How a nanobody meets a basic, greasy helical face on a RelE/ParE-family toxin

A protein surface that is greasy in its grooves and positively charged at its rims asks two things of a binder at once. Nonpolar side chains must fill the grooves closely, and acidic or polar ones must answer the charges without burying them unpaired. The target here, a type II toxin-antitoxin system toxin of the RelE/ParE family from Bacteroidota, presents such a surface.

Target sequence: MPVNVIYNKKFLKDLALLPSKQRIKVEKLVFQEIPAYEHLSEIKNLKKLQGYELYFRIRVGDYRIGLKIENQNLVFERILHRKDIYNLFP

The binder is a nanobody, a single antibody domain that makes contact mainly through three loops, CDR1, CDR2 and CDR3.

Starting nanobody sequence: QVQLVESGGGLVQAGGSLRLSCTASGYTFYIIIMAWYRQAPGKERELVAAIMTYGFKIYADSVKGRFTISRDNTKNTVSLQMDSLKPEDTAVYYCNALAGERDRSSVPDFWGQGTQVTVSS

The two are predicted to dock like this:
């Protein structure tokens, strides 16, 4: 079964702050590529956050996409610079 | 510095259509994401659809295939074509704009006043 993909408000605010080159890359990944996947294993550069059961990140250059995966829901929650993600997410 | 004005709401029978419009004015250069949210009585405001600067569109599952978001860059207008309307679509619909790509710690967002959509059975 495909997962239900959800984009929360804070994710959209983070996305709007990205420099345009990085924003285009992230948009293609999260709005086009990931929703088309049949399995979560198709997501490249996905890693679970140490110490957290349901929280993951995807590496895109110097940025990290923070997401929560719970049952059938994949929730895009944050986009943060690599230096900030472990302090601010989840 | 950005004002959003919605129009196009009203009363319609189930199965009907409405087209919402939202026109942005003021300092619109930095608008990155425009969106429609809705709020029914007693419920939280929820995302209905959003459109990105370069044309990517997203929709809530409950409206996918029935609603179409579009943007007219010459008029700074975003529209929501709502077809096959259901009583469950009854809500106040709000236009939202996110400004970005500045050296800021946060993204200002801007909201319209809302327009009522009522779908009778």
């Amino acid at each position: 079964m495909p997962v239900n993909v959800i984009y929360n408000k804070k994710f959209l605010k983070d996305l709007a702050l990205l420099p345009s080159k990085q924003r285009i890359k992230v948009e293609k990944l999260v709005f086009q590529e990931i929703p088309a996947y049949e399995h979560l294993s198709e997501i490249k550069n996905l890693k679970k956050l140490q110490g957290y059961e349901l929280y993951f990140r995807i590496r895109v250059g110097d940025y990290r996409i923070g997401l929560k995966i719970e049952n059938q829901n994949l929730v895009f929650e944050r986009i943060l610079h690599r230096k900030d993600i472990y302090n601010l997410f989840p | 510095q950005v004002q959003l004005v919605e129009s196009g709401g009203g009363l319609v029978q189930a199965g009907g259509s409405l087209r919402l419009s939202c026109t942005a004015s003021g300092y619109t250069f930095y608008i990155i994401i425009m969106a429609w949210y809705r709020q029914a009585p007693g419920k939280e405001r929820e995302l209905v659809a959003a459109i990105m600067t370069y044309g990517f569109k997203i929709y809530a599952d409950s409206v996918k295939g029935r609603f179409t978001i579009s943007r007219d860059n010459t008029k700074n207008t975003v529209s929501l074509q709502m077809d096959s309307l259901k009583p469950e679509d009854t809500a106040v619909y709000y236009c939202n704009a996110l400004a970005g790509e500045r050296d800021r710690s946060s993204v200002p967002d801007f909201w319209g006043q809302g327009t009522q959509v009522t779908v009778s059975s």

Residues are numbered sequentially along each chain as shown. No binding was measured at any point: the structures and the effects described are all computed, the output of a structure prediction model.

On the target, Leu12, Ala16, Leu17, Ile24 and Phe31 supply the nonpolar surface, Lys9, Lys13, Arg23 and Lys28 the positive charge, and Glu27 an isolated negative one. In the starting model, the nanobody's CDR1 places Ile32 against Ala16 and Arg23, and Ile33 against Leu12. CDR2 lays Met52, Tyr54, Phe56 and Ile58 over the stretch from Ile24 to Gln32, with Ile58 also reaching Tyr7. In CDR3, Leu98 and Val107 cover the helix around Lys13, Asn96 hydrogen-bonds to Lys9, and Asp109 forms salt bridges with Lys9 and Lys13. Tyr37, in the framework, also hydrogen-bonds to Lys9.

The first step makes two replacements in CDR2, M52W and F56T. Met52 lies against the target's Glu27 and Phe31, while Phe56 covers Glu27, Lys28, Phe31 and Gln32. The pair is strongly disfavored by the calculation, and the parent sequence stays as it was. The model no longer settles on a placement for the nanobody, so there are no new contacts to read. A likely reason is that small, polar threonine cannot cover the surface that the phenylalanine ring covered, though the bulkier tryptophan may share the blame.

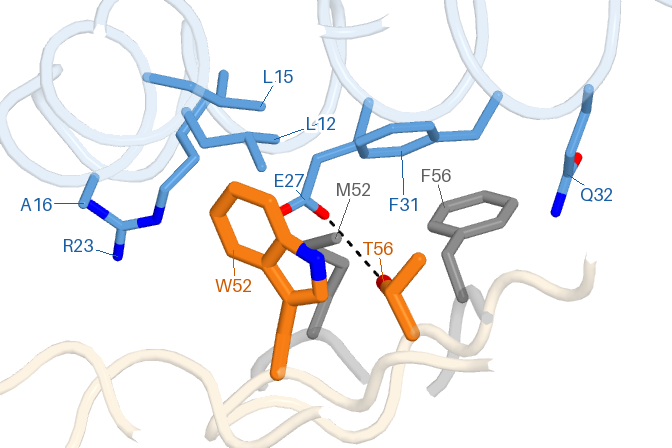
M52W and F56T near the target's Glu27, Phe31 and Gln32, with the old side chains in gray, the new ones in orange and the target's residues in blue. In every panel, a dashed line is a polar contact in that particular model; the description keeps to bonds found in a majority of the models.

Next come I32L in CDR1 and S105R in CDR3. Ile32 rests on the target's Ala16 and Arg23; Ser105 only grazes Leu17. Together they are disfavored by the calculation, and the parent sequence is kept. Leu32 still meets Ala16 but loses Arg23, Arg105 gains nothing beyond the same marginal touch, and the nanobody's Val107 lets go of Lys13. Leucine has the same size and greasiness as isoleucine but branches at a different point, which may be why it covers less here.

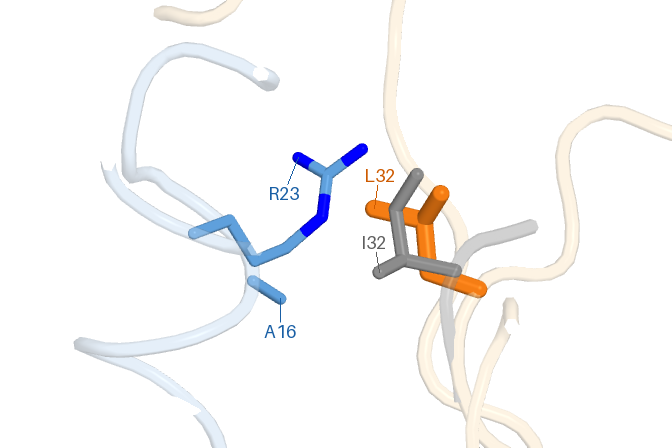
I32L beside the target's Ala16 and Arg23.

Position 32 changes again in the following step, as I32S, together with L98F in CDR3. Leu98 sits against the target's Leu12 and Lys13. This pair, too, is disfavored by the calculation and is not carried forward. Phe98 actually spreads further than leucine did, reaching Lys9, Leu12, Lys13 and Ala16. Ser32, however, is left with only faint contact to Ala16 and Arg23, Val107 loses Lys13, and Asp109 loses its salt bridge with Lys13. The wider reach of the ring apparently does not make up for these losses.

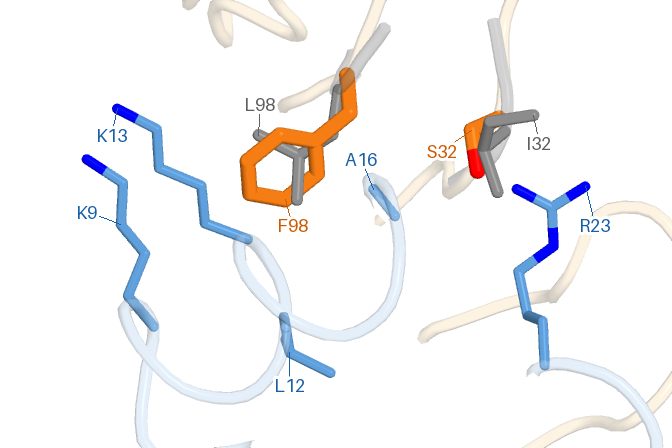
L98F and I32S, with the target's Lys9, Leu12, Lys13, Ala16 and Arg23.

Three replacements then arrive together: I32P, G100D and D109T. Ile32 has its contacts with Ala16 and Arg23, Gly100 lightly touches Ala16, and Asp109 holds Lys9 and Lys13 through salt bridges. The calculation strongly disfavors the trio, and the parent sequence is unchanged. No dependable placement remains. Threonine carries no charge to pair with the two lysines, a plausible cause, but proline's rigidity in CDR1 could matter as much.

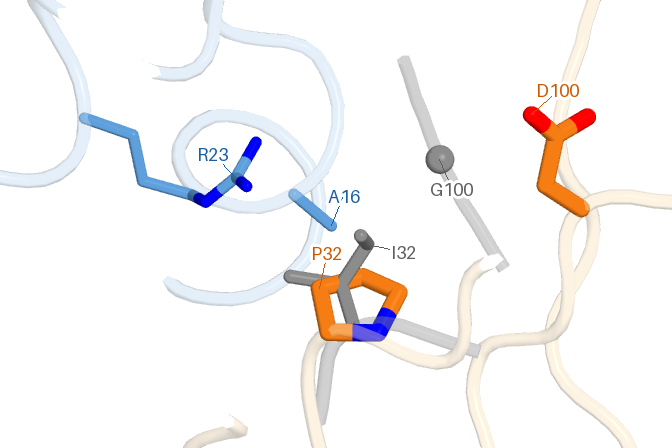
I32P and G100D near the target's Ala16 and Arg23, with the variant laid onto the earlier design's pose.

The next step pairs I58M in CDR2 with a second appearance of L98F. Ile58 contacts the target's Tyr7 and Phe31, and Leu98 contacts Leu12 and Lys13. The result is strongly disfavored by the calculation, so neither replacement is kept. The nanobody loses its defined position on the target. Because Phe98 kept a readable pose when it was paired with I32S, the more flexible methionine at 58 comes under suspicion, but nothing tests it alone.

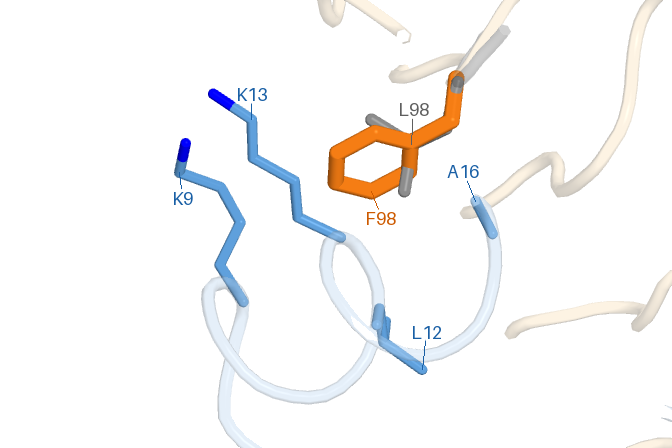
L98F beside the target's Lys9, Leu12, Lys13 and Ala16.

Two CDR3 positions change next, through E101I and V107D. Glu101 merely brushes the target's Leu17, whereas Val107 lies over Lys13, Ala16 and Leu17. This combination is disfavored by the calculation, and the parent sequence stands. Asp107 does form a salt bridge with Lys13, and Ile101 comes weakly near the same lysine. But the whole nanobody shifts: Met52 trades Glu27 and Phe31 for Leu15, Ile32 loses Arg23, and Tyr54 gains Arg23 and a hydrogen bond to Glu27. One reading is that a charged side chain suits Lys13 but not the nonpolar Ala16 and Leu17 that valine had covered.

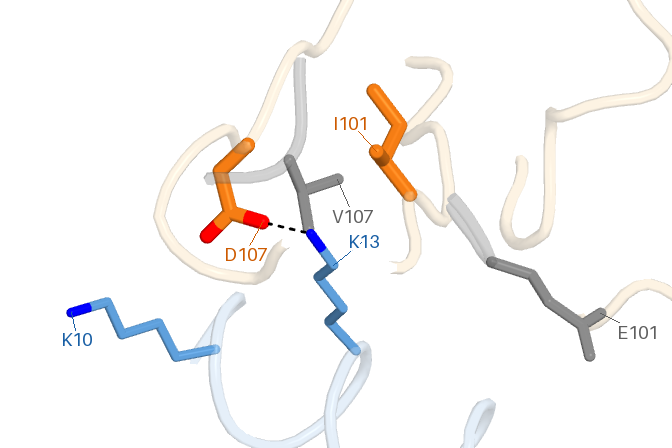
V107D and E101I near the target's Lys10 and Lys13, with the old binder laid onto the new pose.

Val107 is replaced again, this time as V107Y, alongside N96E. Asn96 hydrogen-bonds to the target's Lys9. The pair is strongly disfavored by the calculation and is dropped. Here the model finds no reliable arrangement at all. On charge alone, glutamate opposite a lysine looks reasonable, so the bulk of tyrosine, where valine fitted against Ala16 and Leu17, is the likelier difficulty; the two are not separated.

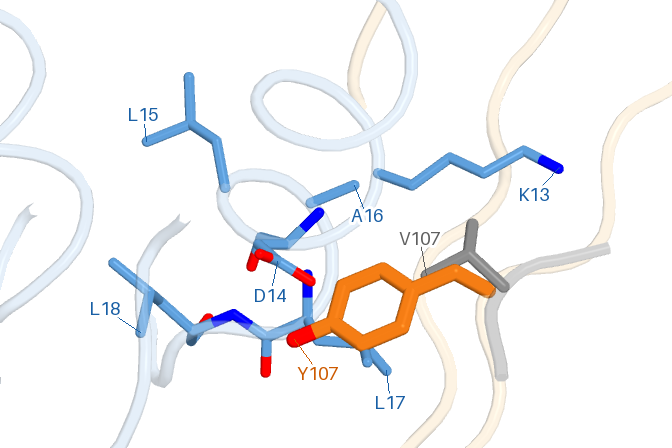
V107Y near the target's Lys13, Ala16 and Leu17, with the variant laid onto the earlier design's pose.

A quieter pair follows, G100D and S105A, both in CDR3. Gly100 has a slight contact with Ala16 and Ser105 with Leu17. The calculation disfavors the change, and the parent sequence is retained. Both new residues keep the same slight contacts as the old ones, so the contacts do not explain the result.

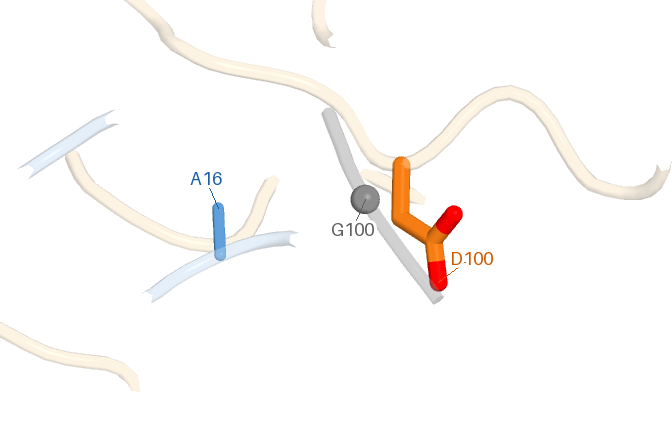
G100D beside the target's Ala16.

The next step combines Y30E in CDR1 with Y54H in CDR2. Tyr30 has no steady contact with the target, and Tyr54 lies on Ile24. This pair is favored by the calculation, and both replacements enter the parent sequence. His54 still lies on Ile24 and Glu30 still touches nothing steadily, so the listed contacts give no reason for the gain, nor do they say which replacement brings it.

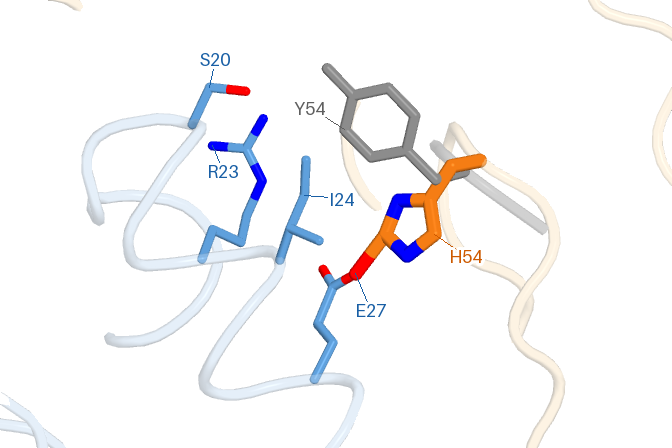
Y54H near the target's Ser20, Arg23, Ile24 and Glu27.

From this new parent, F56V and L98A are made together. Phe56 spans the target's Glu27, Lys28, Phe31 and Gln32, and Leu98 meets Leu12 and Lys13. The pair is strongly disfavored by the calculation, leaving the parent sequence with His54 and Glu30 as it was. The predicted complex loses its definition. Both new side chains are nonpolar but smaller, which suggests that greasiness without enough size does not cover this surface.

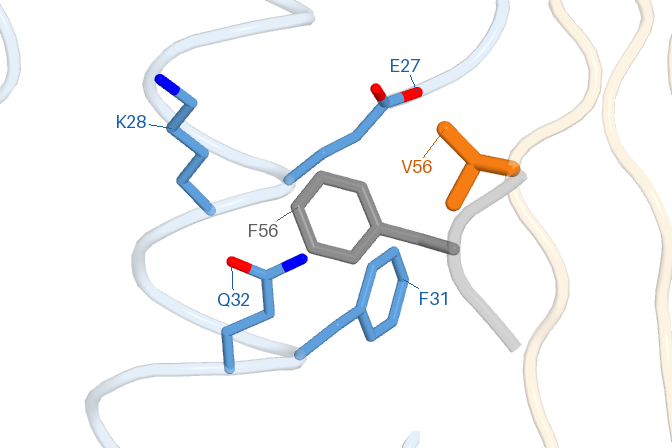
F56V near the target's Glu27, Lys28, Phe31 and Gln32.

I33V and D109N are both conservative in shape. Ile33 sits against the target's Leu12, and Asp109 has its salt bridges with Lys9 and Lys13. Even so, they are strongly disfavored by the calculation, and neither is kept. Again no trustworthy pose emerges. Asparagine is close to aspartate in size but has no negative charge, so the loss of charge pairing with two lysines is a reasonable suspect, while the slightly shorter valine may add to it.

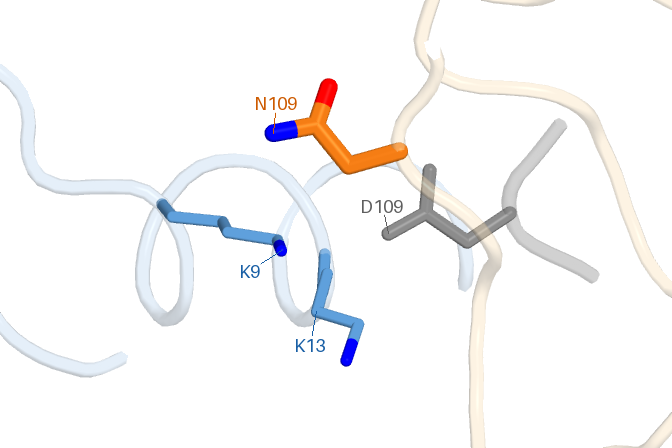
D109N beside the target's Lys9 and Lys13.

Position 54 changes once more, as H54S, with E101S in CDR3. His54 lies on the target's Ile24, and Glu101 barely reaches Leu17. The calculation favors the pair, which becomes part of the parent sequence. Ser54 gives up the contact with Ile24 and hydrogen-bonds to Glu27 instead, while Ser101 has no steady contact. The new partner for Glu27's charge may account for the gain, although the loss of an acidic residue at 101 cannot be excluded.

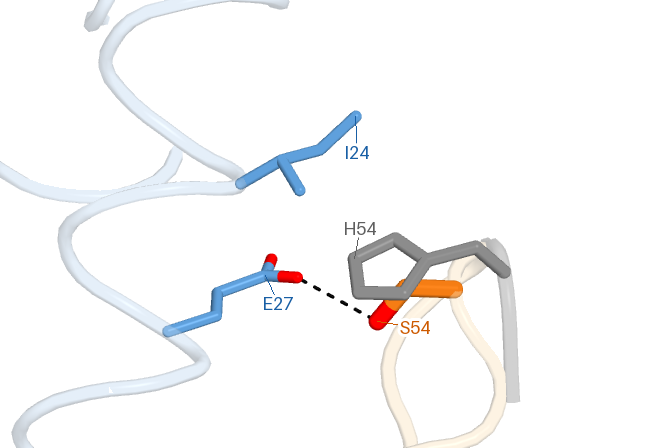
H54S near the target's Ile24 and Glu27.

The same CDR2 position is then tested as S54R, with S105P in CDR3. Ser54 now holds the hydrogen bond to Glu27, and Ser105 still only skims Leu17. This step is disfavored by the calculation, and Ser54 and Ser105 remain. Arg54 returns to Ile24 and loses the bond to Glu27, and Pro105 touches Leu17 no more than before. Opposite charge alone would suggest a pairing between arginine and Glu27, yet none appears, and that missing link may be part of the cost.

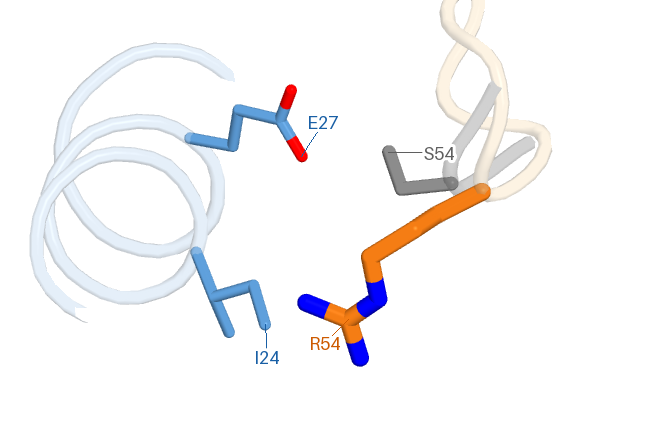
S54R near the target's Ile24 and Glu27.

G100K and S105N come next. In the current parent, Gly100 has no steady contact, and Ser105 has its usual marginal one with Leu17. The step is neither favored nor disfavored by the calculation, so the parent sequence is left alone. Lys100 ends up close to the target's Arg23, a like charge that offers no obvious benefit, and Asn105 behaves as serine did.

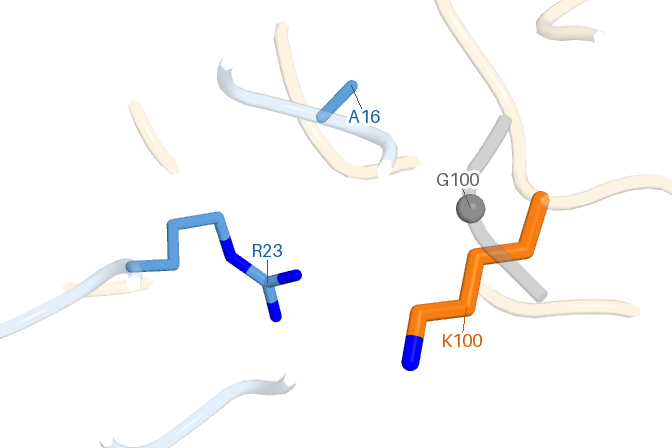
G100K near the target's Ala16 and Arg23.

Three replacements follow together: T53R and F56Y in CDR2, and S105N again in CDR3. Thr53 has no steady contact, Phe56 covers Glu27, Lys28, Phe31 and Gln32, and Ser105 grazes Leu17. The trio is favored by the calculation, and all three join the parent sequence. Tyr56 keeps every contact of phenylalanine and adds a hydrogen bond to Gln32. Arg53 still finds no steady partner, and Asn105 changes nothing visible. The added hydroxyl group is the clearest candidate for the gain, though the three are never separated.

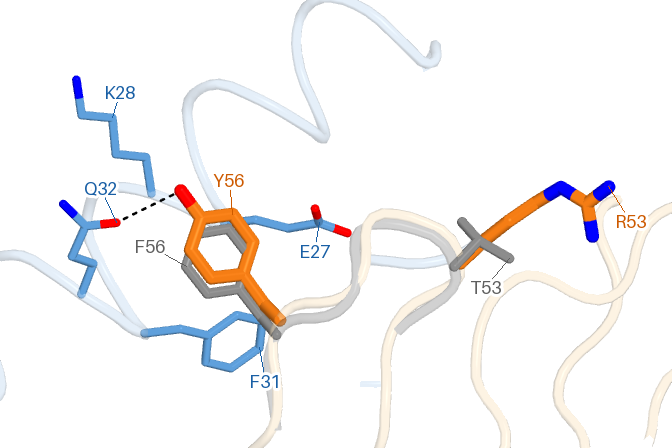
F56Y and T53R near the target's Glu27, Lys28, Phe31 and Gln32.

I33W and S54N are tried on this parent. Ile33 lies against the target's Leu12, and Ser54 hydrogen-bonds to Glu27. The calculation strongly disfavors them, and the parent sequence keeps Ile33 and Ser54. The model cannot place the nanobody with confidence. Tryptophan is much larger than isoleucine and may simply not fit against Leu12, but the part played by asparagine is unknown.

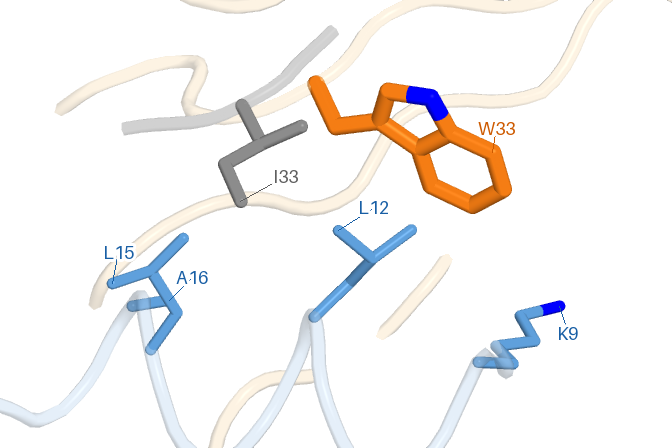
I33W near the target's Lys9, Leu12, Leu15 and Ala16.

The best design overall is therefore the parent that carries Y30E, T53R, Y54S, F56Y, E101S and S105N, and it is strongly favored by the calculation over the starting sequence.

Final nanobody sequence: QVQLVESGGGLVQAGGSLRLSCTASGYTFEIIIMAWYRQAPGKERELVAAIMRSGYKIYADSVKGRFTISRDNTKNTVSLQMDSLKPEDTAVYYCNALAGSRDRNSVPDFWGQGTQVTVSS

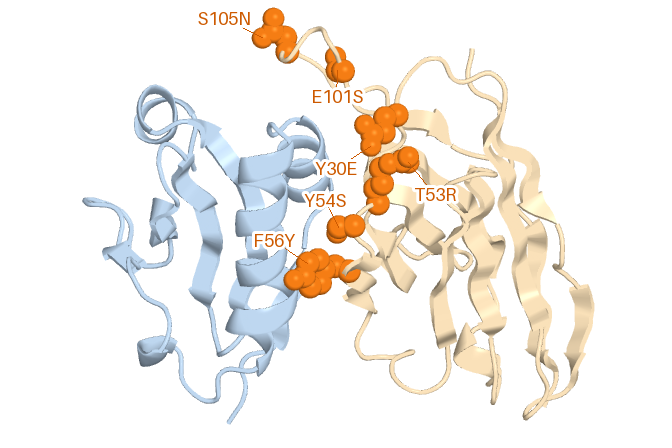
The whole final complex, with the target in pale blue, the binder in pale orange and the side chains that differ from the start as orange spheres.

What this target wants, as far as the predictions go, is a close nonpolar fit with a few well-placed polar partners. They favor isoleucine at 32, against Ala16 and Arg23, and at 33, against Leu12; every replacement tried at either position belongs to a disfavored step. Leucine at 98 and valine at 107 follow the same pattern: both larger and smaller side chains fare badly at 98, and neither an acid nor a large aromatic helps at 107. Met52 and Ile58 also seem best kept, on the thinner evidence of one paired test each.

Position 56 calls for an aromatic ring over Glu27, Lys28, Phe31 and Gln32, and tyrosine looks better than phenylalanine. Position 54 favors small, polar serine, within reach of Glu27. Position 109 needs a true negative charge for Lys9 and Lys13, since neither threonine nor asparagine is tolerated in the combinations tried. Asn96, hydrogen-bonded to Lys9, is best left in place, although its only replacement came with another change.

Away from the main contacts, the predictions allow more freedom. Glu30, Arg53, Ser101 and Asn105 all entered in favored steps, but their own contributions are unresolved. At 100, glycine is the safer choice: aspartate appears only in disfavored steps, and lysine brings no gain. The things to avoid are undersized side chains over the nonpolar patches, bulk forced in at 33 or 107, and the assumption that one new salt bridge or a wider contact will repay a disturbed fit elsewhere. Because most replacements were made in company, these remain modelled tendencies, each worth testing singly and then at the bench.